User: The target is a bacterial P-II family nitrogen regulator.

Target sequence: MKNAWDERSGGTLELIVLVIKQAKFLDEILTGFVDIGIRGATVVGGRGMGQVLSSDVPIFASLKDMLPGLEFDTHMVFSVADREQVEKAMALVKEVCGDCDEDGIGVLFTLPVGRFMPIKG

Starting nanobody sequence: QVQLQESGGGLVQPGGSLRLSCAASGRTDSIHSMSWFRQAPGKEREFVAVALRSRGRAFYADSVQGRFTVSRDDAKNTVYLQMNSLKPEDTAVYYCAIDEPGDYPVSSRYWGQGTQVTVSS

Here is the predicted structure of the unmutated complex.
């Protein structure tokens, strides 16, 4: 059986965007991603709007003055996957994060990938 | 190359049970996950369950949580799907799938031929 991504189209590829506030889940999620066939992901540290609004940023502060005290309370994970992997990833993330706390921990959403080109080094 | 052979489908009344099996053969030493998907008439293929290699973890679609159990026998490279409390909505062709590491995003997924499950009076 063939599916759409075997026919050289990005129409079935999606960008997974996971935004989570607790880094303790990252190891289990990333390990699970490998196990379900997602080969790679990129993790970026960030600051949520609440952290930014509560931080004290002096009018005379330089970027260098901010970097030593910059703490990330939010982590974003980006990965390109096909639809079947997205379904598995959503189930994995729900189990890992939903079992730990009923409070909001983050969000997972996807965006369609229009064109895809791997870059080989 | 990996070959997948499914068995165990059939006709069952609502509330009944079935157990599906899927044996993998060929080059199987790098299988990371073994999973089940299903496709009902007129619908897109959807995720059902996945059995991960690591620590025997398993994850399920919301629609089958608590009713279906996936398990794997790594010595036999076989995945099982125990389906209990079957409903007419579970009627579908059930596919076994495995994912192996490949080029990003995923290019090494193998599918079985499918086995029909029909839940009807």
């Amino acid at each position: 059986m063939k599916n759409a991504w075997d026919e050289r189209s990005g129409g079935t590829l999606e960008l997974i965007v996971l935004v989570i506030k607790q880094a303790k889940f990252l190891d289990e999620i990333l390990t699970g991603f490998v196990d379900i066939g997602i080969r790679g992901a990129t993790v970026v540290g960030g600051r949520g709007m609440g952290q930014v609004l509560s931080s004290d940023v002096p009018i005379f502060a330089s970027l260098k003055d901010m970097l030593p005290g910059l703490e990330f309370d939010t982590h974003m994970v980006f990965s390109v996957a096909d639809r079947e992997q997205v379904e598995k990833a959503m189930a994995l993330v729900k189990e890992v994060c939903g079992d730990c706390d009923e409070d909001g921990i983050g969000v997972l959403f996807t965006l369609p990938v229009g064109r895809f080109m791997p870059i080989k080094g | 190359q990996v070959q997948l052979q499914e068995s165990g489908g059939g006709l069952v009344q609502p509330g009944g049970s079935l157990r599906l099996s899927c044996a993998a053969s060929g080059r199987t030493d790098s299988i990371h996950s073994m999973s089940w998907f299903r496709q009902a008439p007129g619908k897109e293929r959807e995720f059902v369950a996945v059995a991960l290699r690591s620590r025997g973890r398993a994850f399920y679609a919301d629609s089958v949580q608590g009713r279906f159990t996936v398990s794997r026998d790594d010595a036999k490279n076989t995945v099982y799907l125990q389906m209990n409390s079957l409903k007419p909505e579970d009627t579908a062709v059930y596919y076994c799938a495995i994912d192996e590491p490949g080029d990003y995003p995923v290019s090494s997924r193998y599918w079985g031929q499918g086995t029909q499950v029909t839940v009807s009076s």

Reply: Every structure and binding outcome here is a prediction from computer models of the complex, not a measurement.

User: The first step is V106->R in the nanobody's CDR3, numbering sequentially along each chain. The valine rests against target Q85. What happens?

Reply: Computed binding goes up, so this becomes the parent sequence. R106 lies against target W5 and L13 and hydrogen-bonds to the backbone of G11. Arginine's length and polar tip probably let it reach a loop that valine cannot.

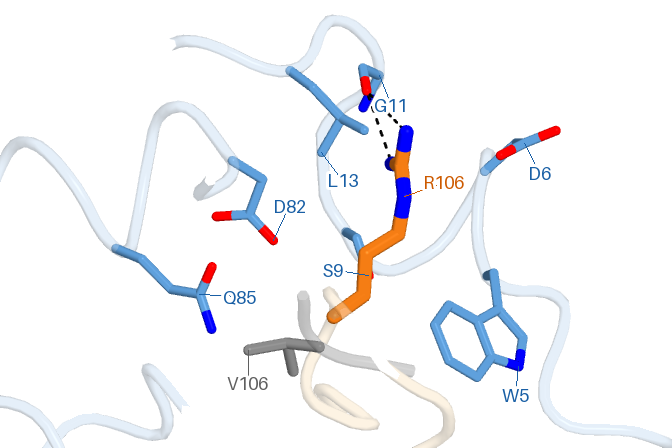
V106->R near target W5, G11, L13 and Q85, with the old side chain gray, the new one orange and target residues blue. Each close-up shows one of several predicted models, with close polar atoms joined by dashes; a bond that most other predictions lack is treated as absent in the text.

User: What about G102->F in CDR3? The glycine's backbone hydrogen-bonds to target R39.

Reply: The variant is far less likely to bind, by the model, and the parent sequence stays. No reliable binding arrangement emerges. The loop may need glycine's flexibility, or it may lack room for a ring.

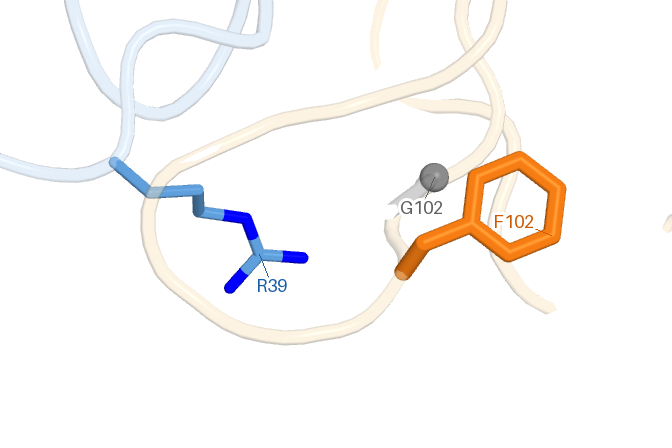
G102->F beside target R39.

User: Nanobody P105, also in CDR3, nestles against target L13, V80 and F116. How does P105->Q fare?

Reply: It is predicted to diminish binding and is dropped. The model cannot place this variant with confidence. A flexible, polar glutamine is probably a poor replacement for a rigid ring on a hydrophobic patch.

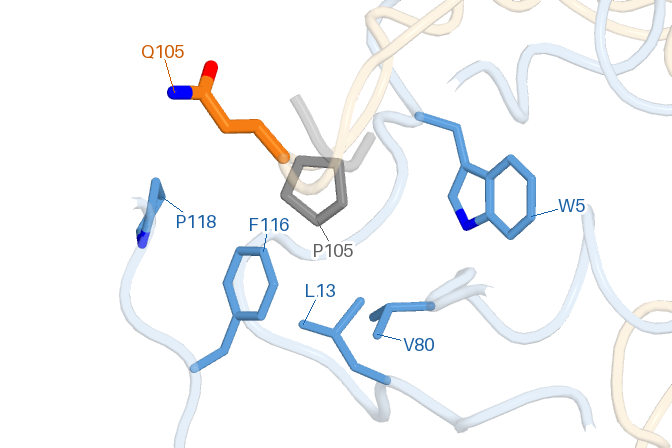
P105->Q with target L13, V80 and F116.

User: And P105->V, against the same three target residues?

Reply: Computed binding falls sharply, again without a dependable pose, so proline stays. Valine is nonpolar, so hydrophobicity alone seems insufficient. Both substitutions suggest that proline's shape, or its restraint on the loop backbone, matters here.

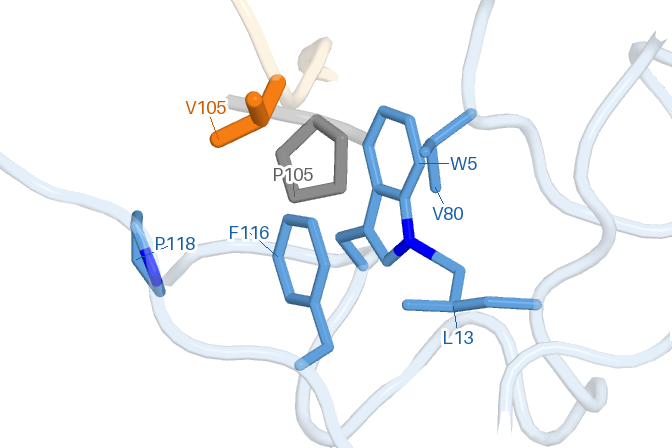
P105->V with target L13, V80 and F116.

User: In CDR1, S33 only grazes target D35 and K88 in the parent sequence. What does S33->Y do?

Reply: It is predicted to diminish binding greatly and is set aside. The complex is too uncertain to read contacts from. Tyrosine may simply be too large, since a lightly touching residue need not have free space around it.

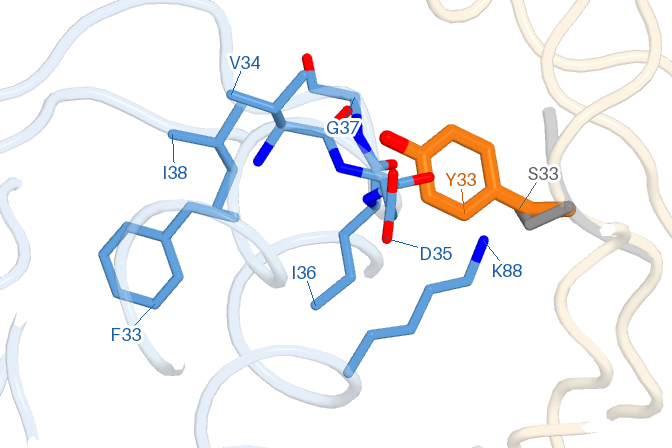
S33->Y laid onto the parent sequence's pose, near target D35 and K88.

User: Next is V50->E in CDR2, where valine leans on target K88.

Reply: By the model, this nanobody is much less likely to bind, so V50 remains. No trustworthy pose is found. Glutamate can pair with lysine, but K88 already has nanobody D99 as a partner, and burying another charge where valine sat is probably costly.

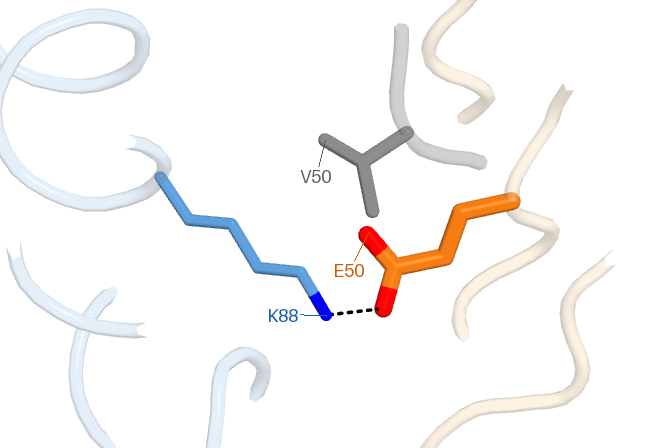
V50->E beside target K88.

User: R109 in CDR3 forms salt bridges with target D82 and E84 and lies along E84, but it is also near the like charge of K88. What comes of R109->S?

Reply: Computed binding goes down, and arginine is kept. S109 makes no lasting contact with the target. The lost salt bridges apparently outweigh any relief from repulsion by K88.

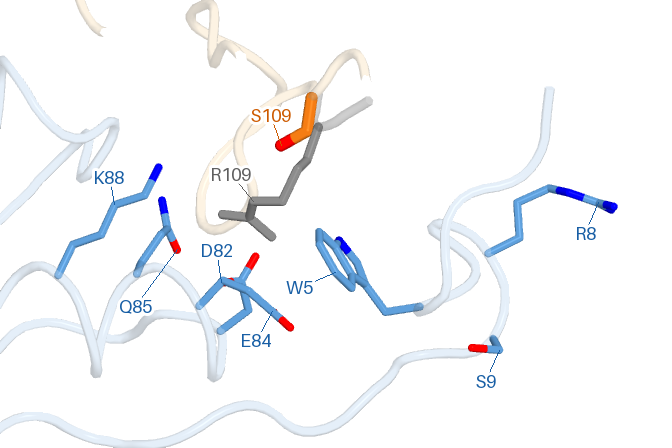
R109->S with target D82, E84 and K88.

User: H32 in CDR1 just brushes target V34 and D35. How about H32->Y?

Reply: Predicted binding is essentially unchanged, and the parent sequence stands. Y32 settles against target I36 and G37, but those new contacts bring no evident net gain.

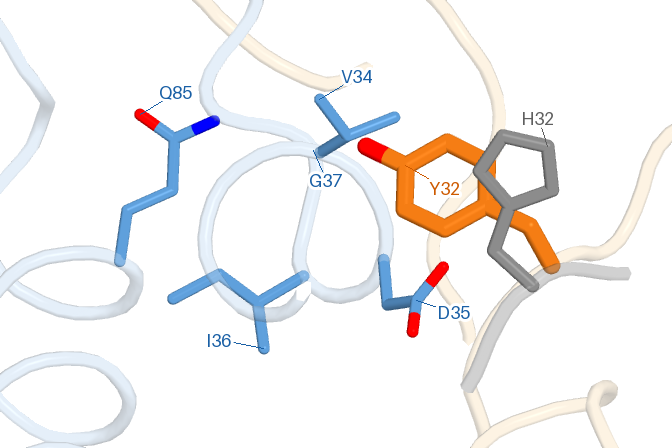
H32->Y near target V34, D35, I36 and G37.

User: What about G102->Y, at the CDR3 glycine whose backbone bonds to target R39?

Reply: Computed binding drops steeply, and glycine stays. As with phenylalanine, the model finds no convincing placement. An added hydroxyl does not help, which points to the ring's bulk or the loss of backbone freedom.

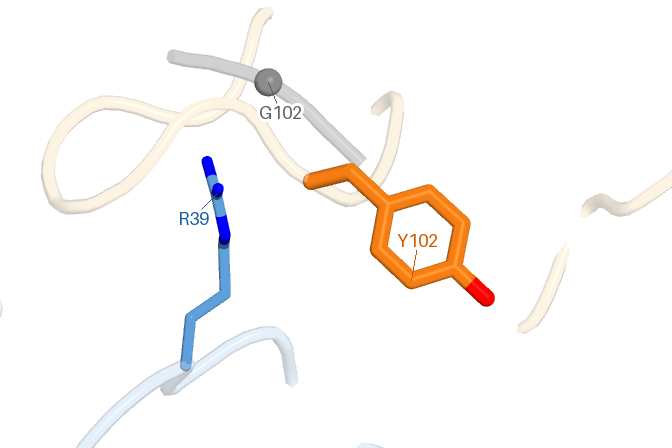
G102->Y laid onto the parent sequence's pose, beside target R39.

User: D99 in CDR3 makes a salt bridge with target K88. What is the result of D99->F?

Reply: A large loss of binding is predicted, so the substitution is discarded. The pose becomes uncertain. Phenylalanine likely deprives K88 of its charged partner while pushing a hydrophobic ring into polar surroundings.

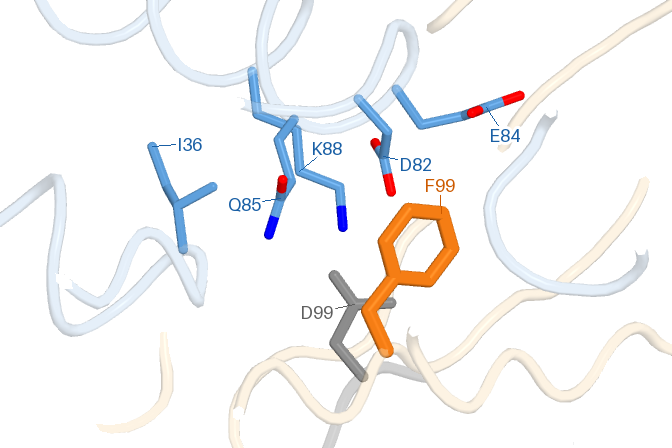
D99->F laid onto the parent sequence's pose, near target E84, Q85 and K88.

User: Nanobody R106 touches target W5 and L13 and bonds to the G11 backbone. What does R106->I do?

Reply: The model makes it far less likely to bind, so arginine remains. No pose is well supported. Isoleucine lacks arginine's reach and side-chain hydrogen bonding, which may explain part of the loss. The contacts do not explain why it loses a clear pose when the similar valine had one.

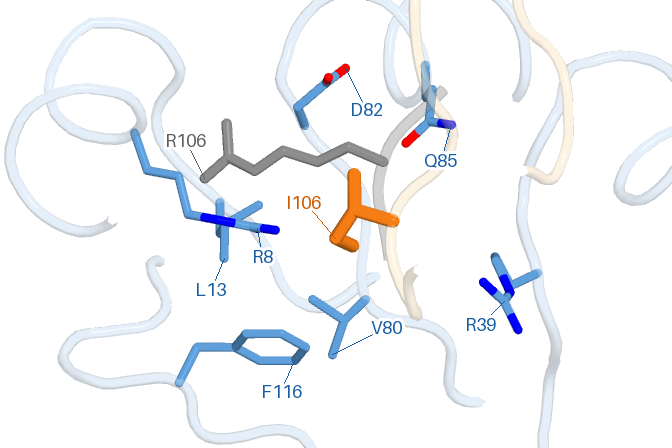
R106->I near target L13, V80 and Q85.

User: The next step is H32->L, at the CDR1 histidine that lightly contacts target V34 and D35.

Reply: This is predicted to boost binding greatly, and it joins R106 in the new parent sequence. L32 sits against target D35, while in CDR2, R53 gains a salt bridge with D35 and S54 a backbone hydrogen bond to it. Leucine may fit better than the histidine or tyrosine ring, letting both loops gather around that aspartate.

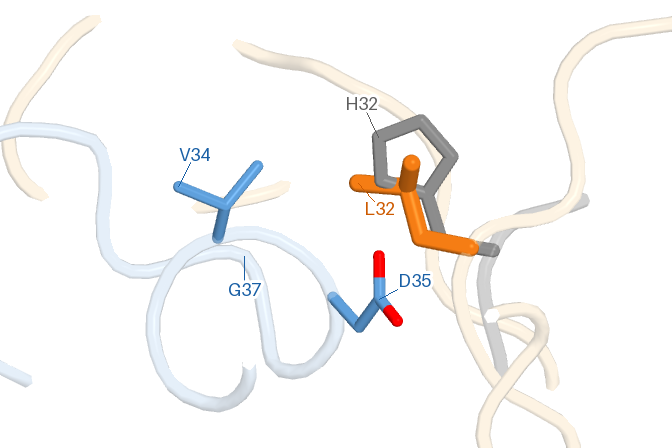
H32->L with target V34, D35 and G37.

User: L52 in CDR2 also rests against target D35. What happens with L52->S?

Reply: Computed binding declines, and leucine is retained. S52 still touches D35, but nanobody L32 loses its contact there and R53 loses its salt bridge. Leucine's bulk probably supports its neighbors, so even beside a charged target residue, a polar side chain is not necessarily preferable.

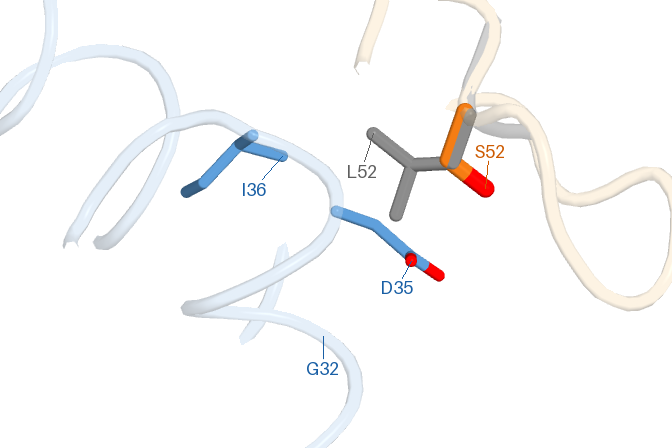
L52->S with target G32, D35 and I36.

User: S107 in CDR3 makes only glancing contact with target I36, G37 and Q85. How does S107->R turn out?

Reply: It is much less likely to bind, by the model, and is not carried forward. R107 meets target G37 and forms a salt bridge with D82, but nanobody P105 loses contact with V80. The large side chain may shift CDR3 on the hydrophobic patch, costing more than the salt bridge returns.

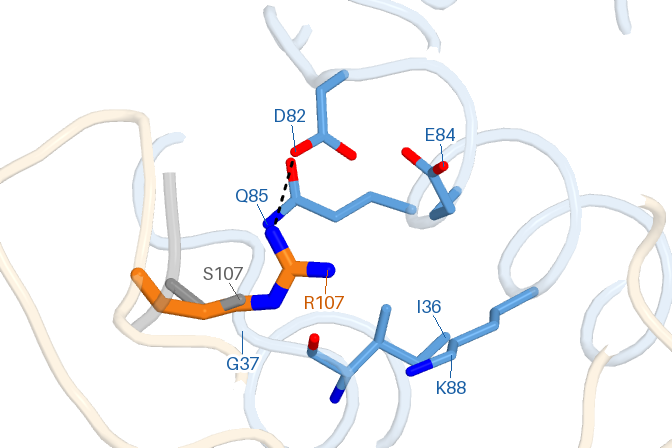
S107->R near target G37, D82 and Q85.

User: F59 in CDR2 covers A91, L92 and E95 on a target helix. What about F59->N?

Reply: Computed binding goes down a long way, so the parent sequence is unchanged. The model settles on no clear arrangement. Small, polar asparagine probably cannot cover the nonpolar surface of A91 and L92.

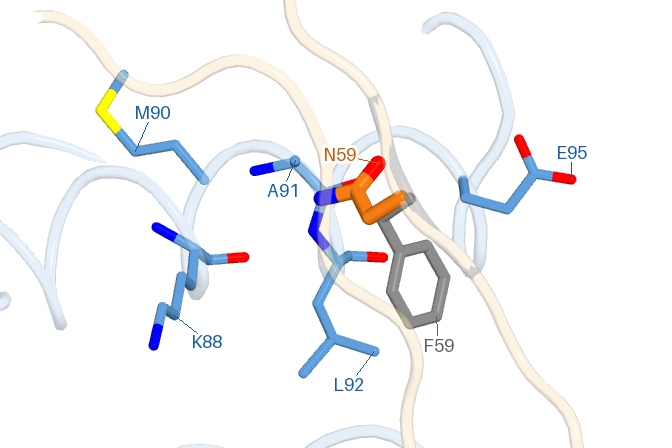
F59->N laid onto the parent sequence's pose, with target A91, L92 and E95.

User: And F59->L, where the ring lies on that same stretch of helix?

Reply: This variant is more likely to bind, by the model, and becomes the parent sequence. L59 keeps the contacts with A91, L92 and E95. Elsewhere, nanobody R55 gains a salt bridge with target E28, R57 presses against E28, and Y104 hydrogen-bonds to the V80 backbone, though F47 loses touch with A91. Taken with the asparagine result, this suggests the site needs a hydrophobic side chain, and that a smaller one lets the nanobody seat better.

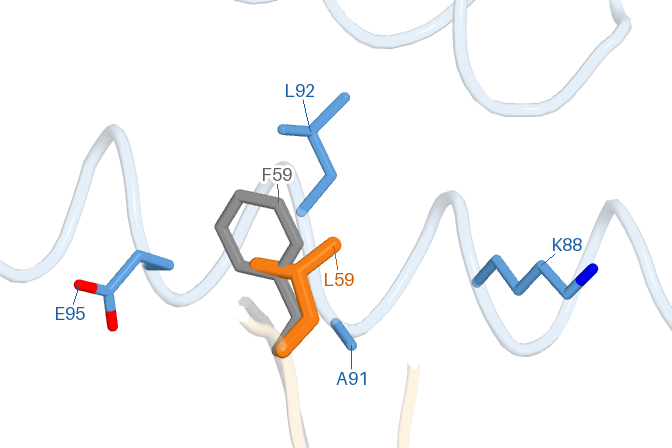
F59->L with target A91, L92 and E95.

User: S108 in CDR3 has no persistent contact with the target. What does S108->D do?

Reply: Computed binding stays about level, so serine is kept. D108 does not engage the target either, which may be why the charge is tolerated. Nanobody R106 no longer rests against target G10, nor S107 against G37, with little apparent consequence.

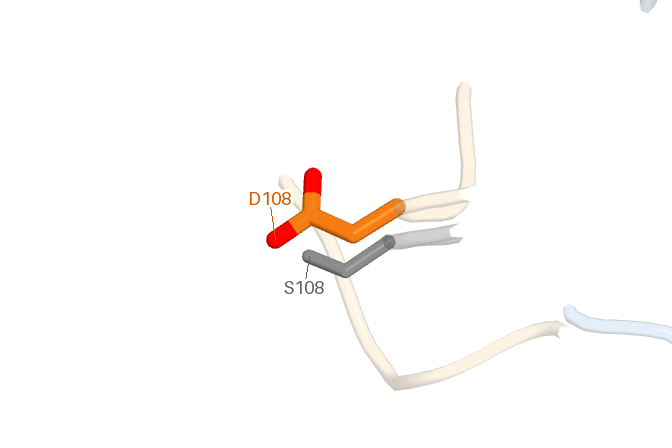
S108->D, with no target residue near enough to be drawn.

User: Which design comes out best overall?

Reply: The one carrying H32->L/F59->L/V106->R. It is far more likely to bind than the starting nanobody, by the model, although its predicted interface is only moderately certain.

Final nanobody sequence: QVQLQESGGGLVQPGGSLRLSCAASGRTDSILSMSWFRQAPGKEREFVAVALRSRGRALYADSVQGRFTVSRDDAKNTVYLQMNSLKPEDTAVYYCAIDEPGDYPRSSRYWGQGTQVTVSS

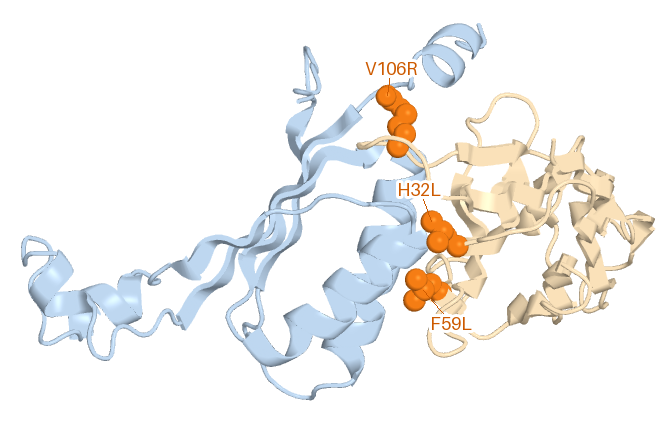
The whole final complex, with the target pale blue, the nanobody pale orange and the side chains that differ from the start as orange spheres.

User: What does this target want from a binder?

Reply: The predictions favor fitted nonpolar side chains alongside well-placed charges. Around target D35, they favor leucines at nanobody 32 and 52, with R53 and S54 supplying polar bonds. On the helix bearing A91 and L92, position 59 does best with leucine, ahead of phenylalanine and far ahead of asparagine. Target K88 is best met by D99 and nonpolar V50.

In CDR3, the predictions favor proline at 105 against target L13, V80 and F116, arginine at 106 to reach the G10 and G11 backbone, and arginine at 109 for D82 and E84. Other modeled contacts are not tested by substitution. They include nanobody R55 and R57 with target E28, Y104 with F116, and framework residues F37, F47 and W111 along the helix bearing E84 and K88. Framework E44 and D62 also pair with target R83 and K94.

The predictions argue against bulky replacements for nanobody S33, G102 and S107, polar replacements at 50, 52 and 59, and giving up P105, R106 or the charges at 99 and 109. A new contact is favored only when the rest of the interface can accommodate it.